# Recognizing VscQ2 with a minibinder

The target is VscQ2, a putative type III secretion system apparatus protein from Gammaproteobacteria. The sequence shown may represent a single domain.

Target sequence: MKIAIDVVIAHCSMTLEELLHLQKGNMIKIDDFVQSEVMLKSGNELIATGTLIKIDDQYGVSIDNVNQVKS

Starting binder, 80 residues: SLVLSEEDENAFRLVLEITLKKTDVEPEEVKRAFREFLLDLAEQFGISPEEVEQFLRAFDAFLADEGADTFTFRIPVVLQ

Modelled complex:
């Protein structure tokens, strides 16, 4: 069975008012939000944190901590 | 440590996660702004038109849901 996992490498939060006032050219750039640690989520559940690593031509995640359970 | 790969048994994707927090704004104005924001993201990250439309529909539902305070969506990203 396959479990889809999202590896969150960057996170950005803003209000709708802030979205309204964004200008072209001032849109979000991913480099501003890339984190050294990544979150592994299944749906909305944080299941682990880890470190993004590159092995040859593929990306993988080395697990640093397993989340113990929370809503 | 455990290493996850893109093989068939373990599927993962790299994502940017974006959260929008509801405030008192004109719905039609913010829908237009969100569309422009999505189109800019689509150009940067290669989001398909179909996926843009799905995000737009989800955003409309979020605006209409009086109980919803935040809207979170994720965009796949490709690293070099």
């Amino acid at each position: 069975m396959k479990i889809a996992i999202d590896v969150v490498i960057a996170h950005c939060s803003m209000t709708l008012e802030e979205l309204l006032h964004l200008q072209k050219g001032n849109m979000i750039k991913i480099d501003d939000f890339v984190q050294s640690e990544v979150m592994l989520k299944s749906g909305n559940e944080l299941i682990a944190t880890g470190t993004l690593i590159k092995i040859d031509d593929q990306y993988g995640v080395s697990i640093d901590n397993v989340n113990q359970v929370k809503s | 440590s455990l290493v996850l790969s893109e093989e068939d048994e373990n599927a993962f994707r790299l994502v940017l996660e974006i959260t929008l927090k509801k405030t008192d704004v004109e719905p039609e104005e913010v829908k237009r702004a969100f569309r422009e924001f999505l189109l800019d993201l689509a150009e940067q990250f290669g989001i398909s038109p179909e996926e843009v439309e799905q995000f737009l529909r989800a955003f409309d539902a979020f605006l209409a849901d009086e109980g919803a305070d935040t809207f979170t969506f994720r965009i796949p990203v490709v690293l070099q």

The site combines a long β-strand, a short leucine-rich helix and neighbouring nonpolar surfaces. The binder pairs its first strand with the target's, roughly from target I5 to M14, and lays its first helix against target L16, L19 and L20. All structures and binding effects here come from computation rather than measurement. Each design is made from the current lead, initially the starting binder.

## 1. Position 16

With L to Y at position 16, the binder is predicted to bind about as tightly as before. This strand residue keeps target A10 and I30 and reaches I28, but binder F37 and Q44 lose I28, perhaps cancelling the gain. The edit is not kept.

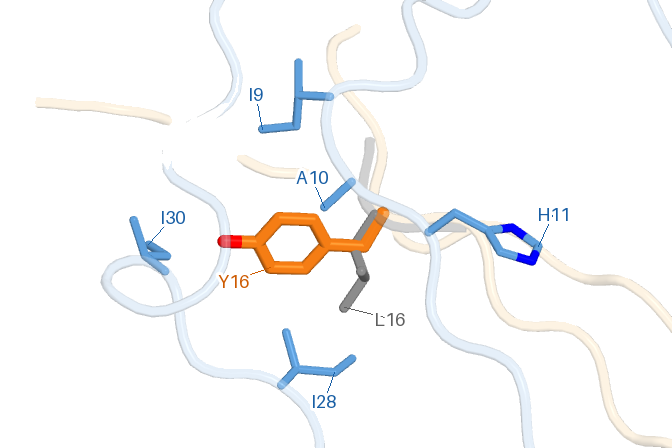
L to Y at position 16 near target A10, I28 and I30, with the old side chain gray, the new one orange and target residues blue. Throughout, dashed lines are the polar contacts of just the one model drawn; the discussion ignores those that don't recur across predictions.

## 2. Position 25

As a result of V to A at position 25, predicted affinity is essentially unchanged. The loop valine rests on target L16, E17 and L20, whereas alanine only grazes the last two. That packing seems dispensable, though the current lead retains valine.

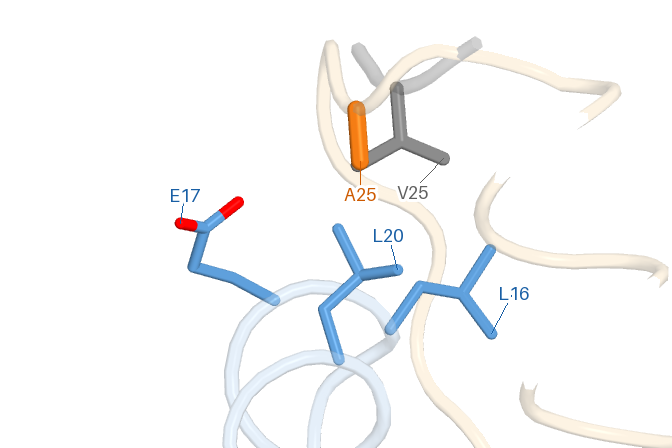
V to A at position 25, with target L16, E17 and L20.

## 3. Positions 14, 37 and 45

For the variant with L to E at position 14, F to L at 37 and F to R at 45, predicted affinity falls. Strand residue 14 loses target V7 and L52. In the first helix, residue 37 keeps only target L19, and residue 45 leaves target I30. Smaller or charged side chains probably suit these nonpolar surfaces poorly, and the edits are dropped.

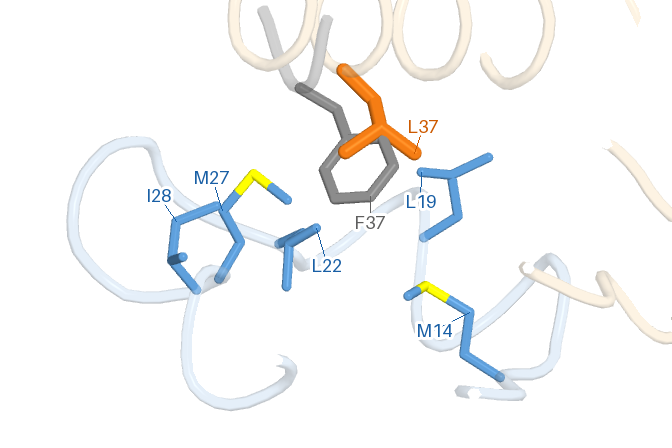
F to L at position 37, with target M14, L19, L22, M27 and I28.

## 4. Positions 29, 33 and 79

With E to Q at position 29, A to L at 33 and L to G at 79, the binder is predicted to bind less tightly. In the helix, Q29 settles against target L20, while residue 33 loses target L19. Near the C-terminus, glycine gives up target I9 and Y59. Lost packing is a plausible cause, and the current lead stands.

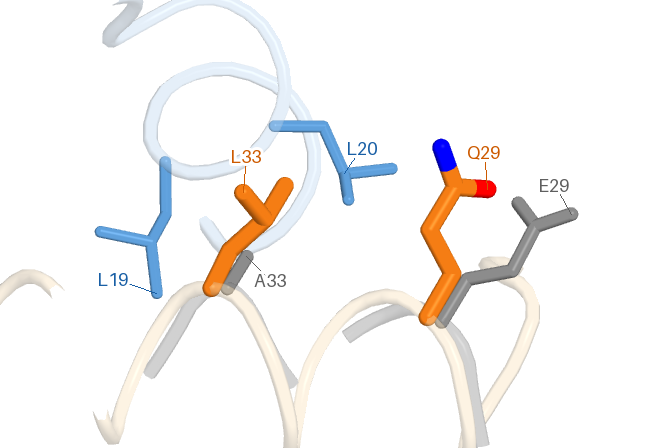
A to L at position 33 and E to Q at 29, with target L19 and L20.

## 5. Positions 2, 5 and 14

As a result of L to E at position 2, S to F at 5 and L to F at 14, predicted affinity is gained. Residue 2 holds target I63 as before. In the N-terminal loop, F5 lies on target I55, Q58 and G60, where serine makes little contact. On the strand, F14 adds target Y59 and V61 to V7, I9 and L52. Either ring may help by burying more surface. This design becomes the current lead.

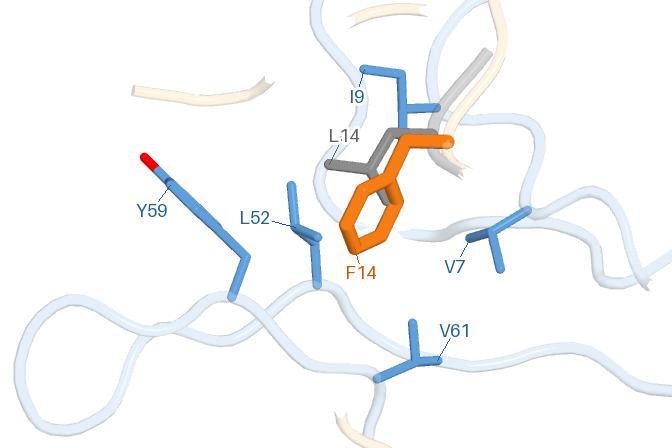
L to F at position 14, with target V7, I9, L52, Y59 and V61.

## 6. Positions 11, 12 and 16

For the variant with A to S at position 11, F to L at 12 and L to F at 16, computed affinity rises. Strand residues 11 and 12 keep their contacts. Leucine 16 touches only target A10, while phenylalanine also reaches H11, C12, I28, I30 and F33. Filling this largely nonpolar pocket is the likeliest explanation, though the edit is not tested alone. All three edits carry forward.

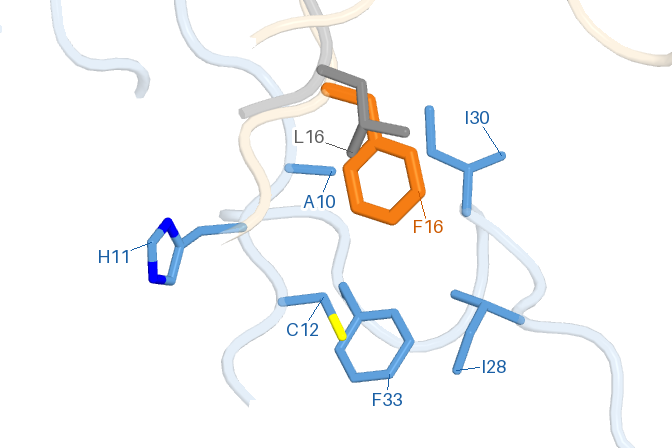
L to F at position 16, with target A10, H11, C12, I28, I30 and F33.

## 7. Position 79

With L to W at position 79, the binder is expected to bind less tightly. Tryptophan retains target L52 and Y59 and adds I9, so the contacts do not explain the decline. Leucine stays.

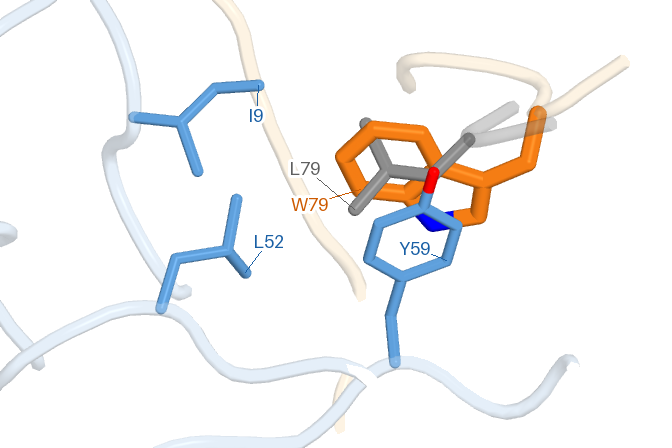
L to W at position 79, with target I9, L52 and Y59.

## 8. Position 7

As a result of E to D at position 7, the binder gains predicted affinity. This loop residue trades a hydrogen bond to target Q58 for a backbone hydrogen bond to target K2. Binder E6 gains a salt bridge to K2 and binder F5 reaches target I53, although binder L4 and L12 lose some packing. Charge is unchanged, so the shorter side chain may let the loop settle differently. The edit joins the current lead.

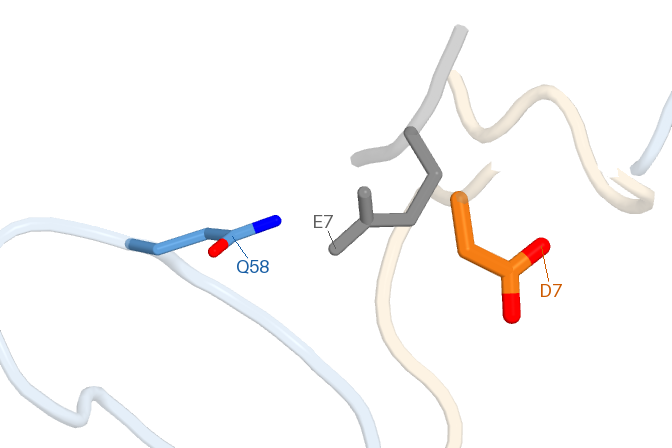
E to D at position 7, with target Q58.

## 9. Position 33

For the variant with A to I at position 33, predicted affinity stays about level. Both side chains meet target L19 and L20, so the extra bulk finds no new partner, although binder E29 now touches L20. Alanine remains.

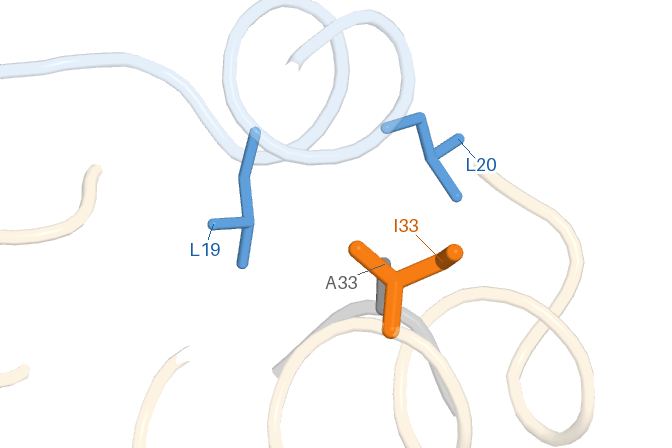
A to I at position 33, with target L19 and L20.

## 10. Positions 5, 14 and 22

With F to P at position 5, F to P at 14 and K to R at 22, the binder is predicted to bind far less tightly. P5 leaves the target, P14 only brushes target V7 and I9, and loop residue 22 loosens from target L16. The N-terminal loop also loses its bonds to target K2 and I3. Proline removes aromatic surface and, lacking an amide hydrogen, probably suits the strand poorly. None is kept.

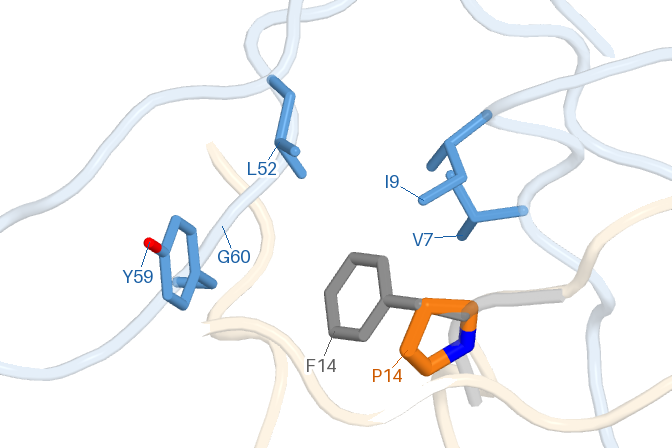
F to P at position 14, with target V7, I9, L52 and Y59.

## 11. Positions 4, 14 and 16

As a result of L to H at position 4, F to Y at 14 and F to Y at 16, predicted affinity declines. H4 keeps its backbone pairing with target V61 and adds I63, and Y14 adds a hydrogen bond to the backbone of target Y59. Y16, however, retains only target A10 and I30, suggesting that its hydroxyl keeps the ring from seating as phenylalanine does. The current lead is unchanged.

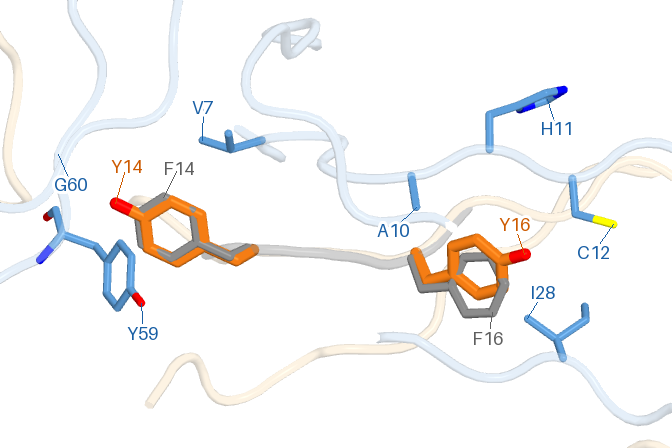
F to Y at positions 14 and 16, with target V7, A10, H11, C12, I28 and Y59.

## 12. Positions 16, 41 and 74

For the variant with F to M at position 16, L to I at 41 and R to H at 74, modelled affinity falls. M16 reaches only target A10, and helix residue I41 scarcely meets target I28. On the second strand, H74 replaces a salt bridge to target D6 with a hydrogen bond and loses target K41 and G43. Both the emptier pocket and the missing ion pair may contribute. The edits are set aside.

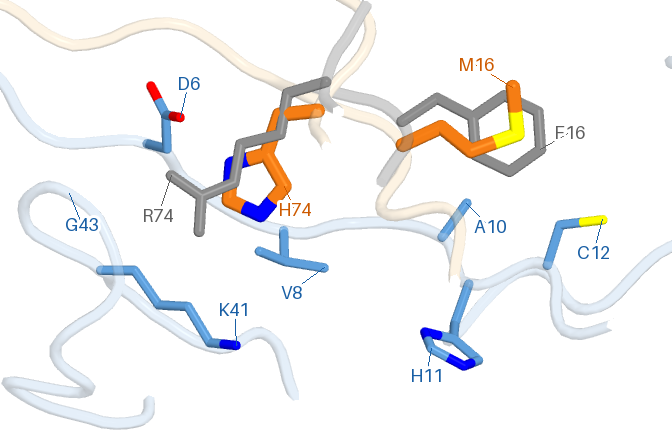
F to M at position 16 and R to H at 74, with target D6, A10, H11, C12, K41 and G43.

## 13. Positions 4, 13 and 79

With L to G at position 4, R to N at 13 and L to F at 79, predicted binding is far weaker. G4 loses backbone pairing with target V61, and neighbouring F5 sheds much of its packing, perhaps because glycine loosens the loop. N13 stays paired in the strand but trades its salt bridge to target D6 for a hydrogen bond. F79 adds target I9. The effects cannot be separated, and no edit is retained.

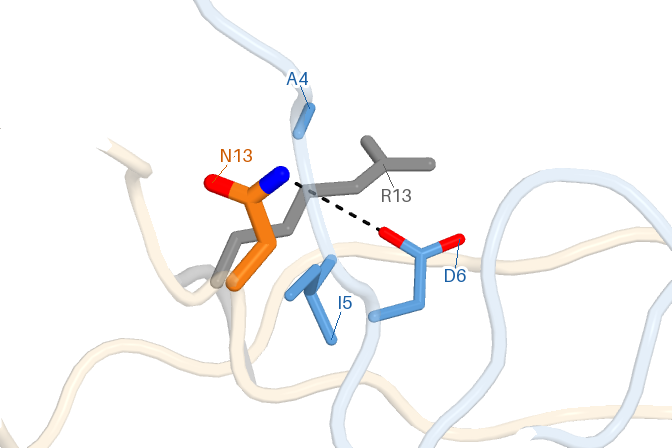
R to N at position 13, with target A4, I5 and D6.

## 14. Positions 14, 16 and 30

As a result of F to P at position 14, F to L at 16 and V to A at 30, computed affinity drops. P14 loses target L52 and Y59, residue 16 keeps only target A10, and helix residue A30 merely skims target L16 and L20. Each edit removes nonpolar contact, a likely shared cause. The current lead holds.

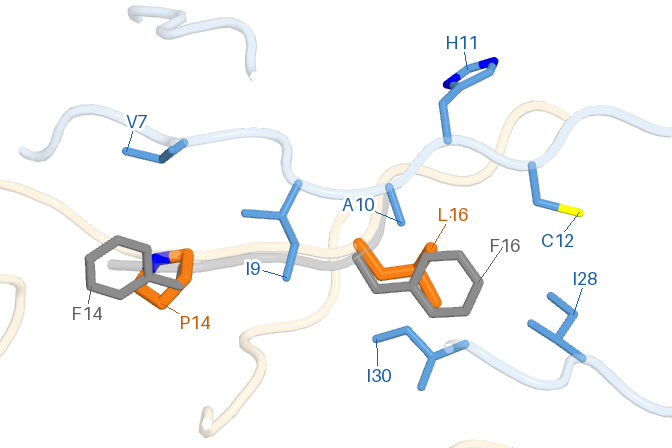
F to P at position 14 and F to L at 16, with target V7, I9, A10, I28 and I30.

## 15. Positions 17, 19 and 59

For the variant with E to F at position 17, T to H at 19 and F to D at 59, predicted affinity falls steeply. Strand residues 17 and 19 keep their backbone pairing, but F17 cannot form glutamate's salt bridge to target K41 or its hydrogen bond to target H11. In the second helix, D59 gives up target L16. Either loss could matter, and the edits are discarded.

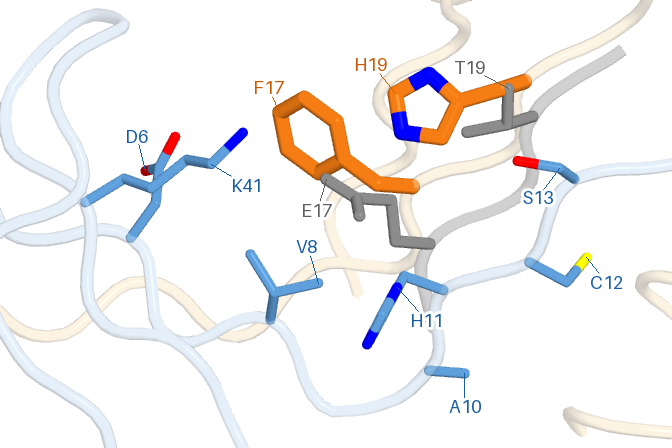
E to F at position 17 and T to H at 19, with target V8, H11, S13 and K41.

## 16. Position 2

With E to Y at position 2, the binder is predicted to bind about as tightly. Backbone pairing and packing with target I63 persist, suggesting that the side chain's identity matters little here. Glutamate stays.

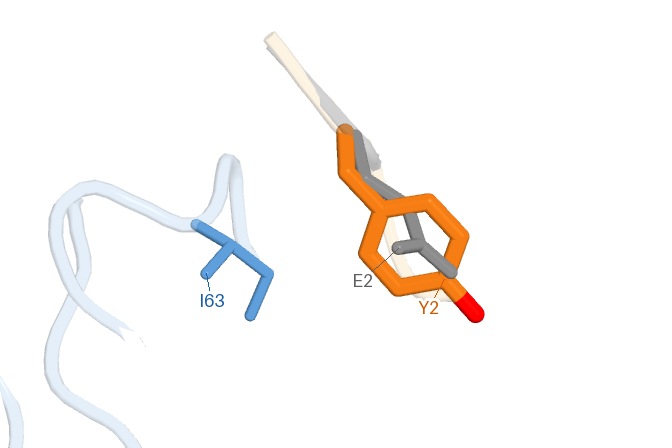
E to Y at position 2, with target I63.

## 17. Position 3

As a result of V to R at position 3, predicted affinity is neither clearly gained nor lost. This loop residue keeps target I53 and exchanges S62 for I55, apparently an even trade. The current lead keeps valine.

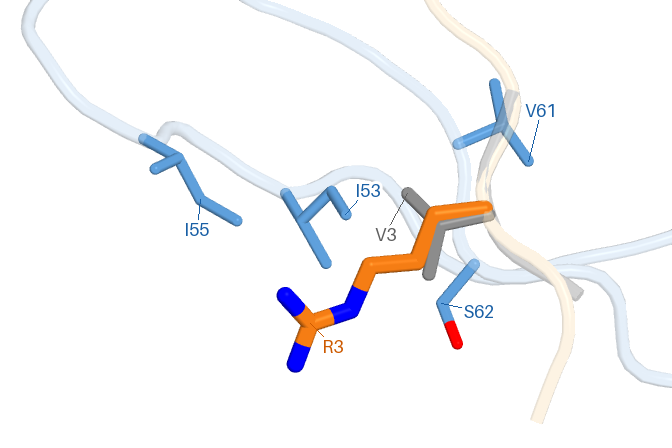
V to R at position 3, with target I53, I55, V61 and S62.

## What the target asks of a binder

The best binder overall is design 8, whose predicted binding is far better than the start's and whose interface is modelled with confidence. It carries L to E at position 2, S to F at 5, E to D at 7, A to S at 11, F to L at 12, and L to F at both 14 and 16.

Final sequence: SEVLFEDDENSLRFVFEITLKKTDVEPEEVKRAFREFLLDLAEQFGISPEEVEQFLRAFDAFLADEGADTFTFRIPVVLQ

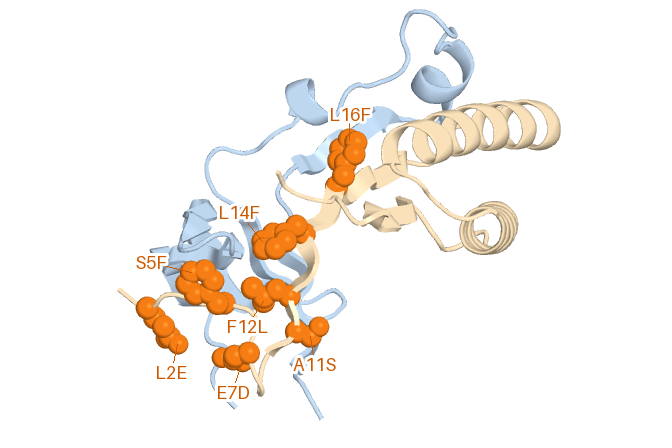
The final complex, with the target pale blue, the binder pale orange and side chains that differ from the start as orange spheres.

The predictions favor a binder strand, from position 11 to 21, that pairs with the target's backbone and fills the nonpolar pockets beside it. Phenylalanine at 14 covers target V7, I9, L52 and Y59, and phenylalanine at 16 reaches from target A10 to I28, I30 and F33. The favored designs also retain complementary charges: binder R13 and R74 against target D6, and binder E17 against target K41. These preferences are inferred mostly from combined edits.

In the N-terminal loop, the predictions favor leucine at 4, phenylalanine at 5 and aspartate at 7, the last supported by an isolated edit. Hydrophobic residues at binder positions 30, 37 and 59 cover the target's short helix, and leucine suits position 79 better than tryptophan. Positions 2, 3, 25 and 33 tolerate the single edits tried.

The predictions disfavor designs that put proline at 5 or 14, glycine at 4 or 79, or new charges against nonpolar patches, as well as those that give up the salt bridges to target D6 and K41. At position 16, leucine, methionine and tyrosine all fill the modelled pocket less completely than phenylalanine.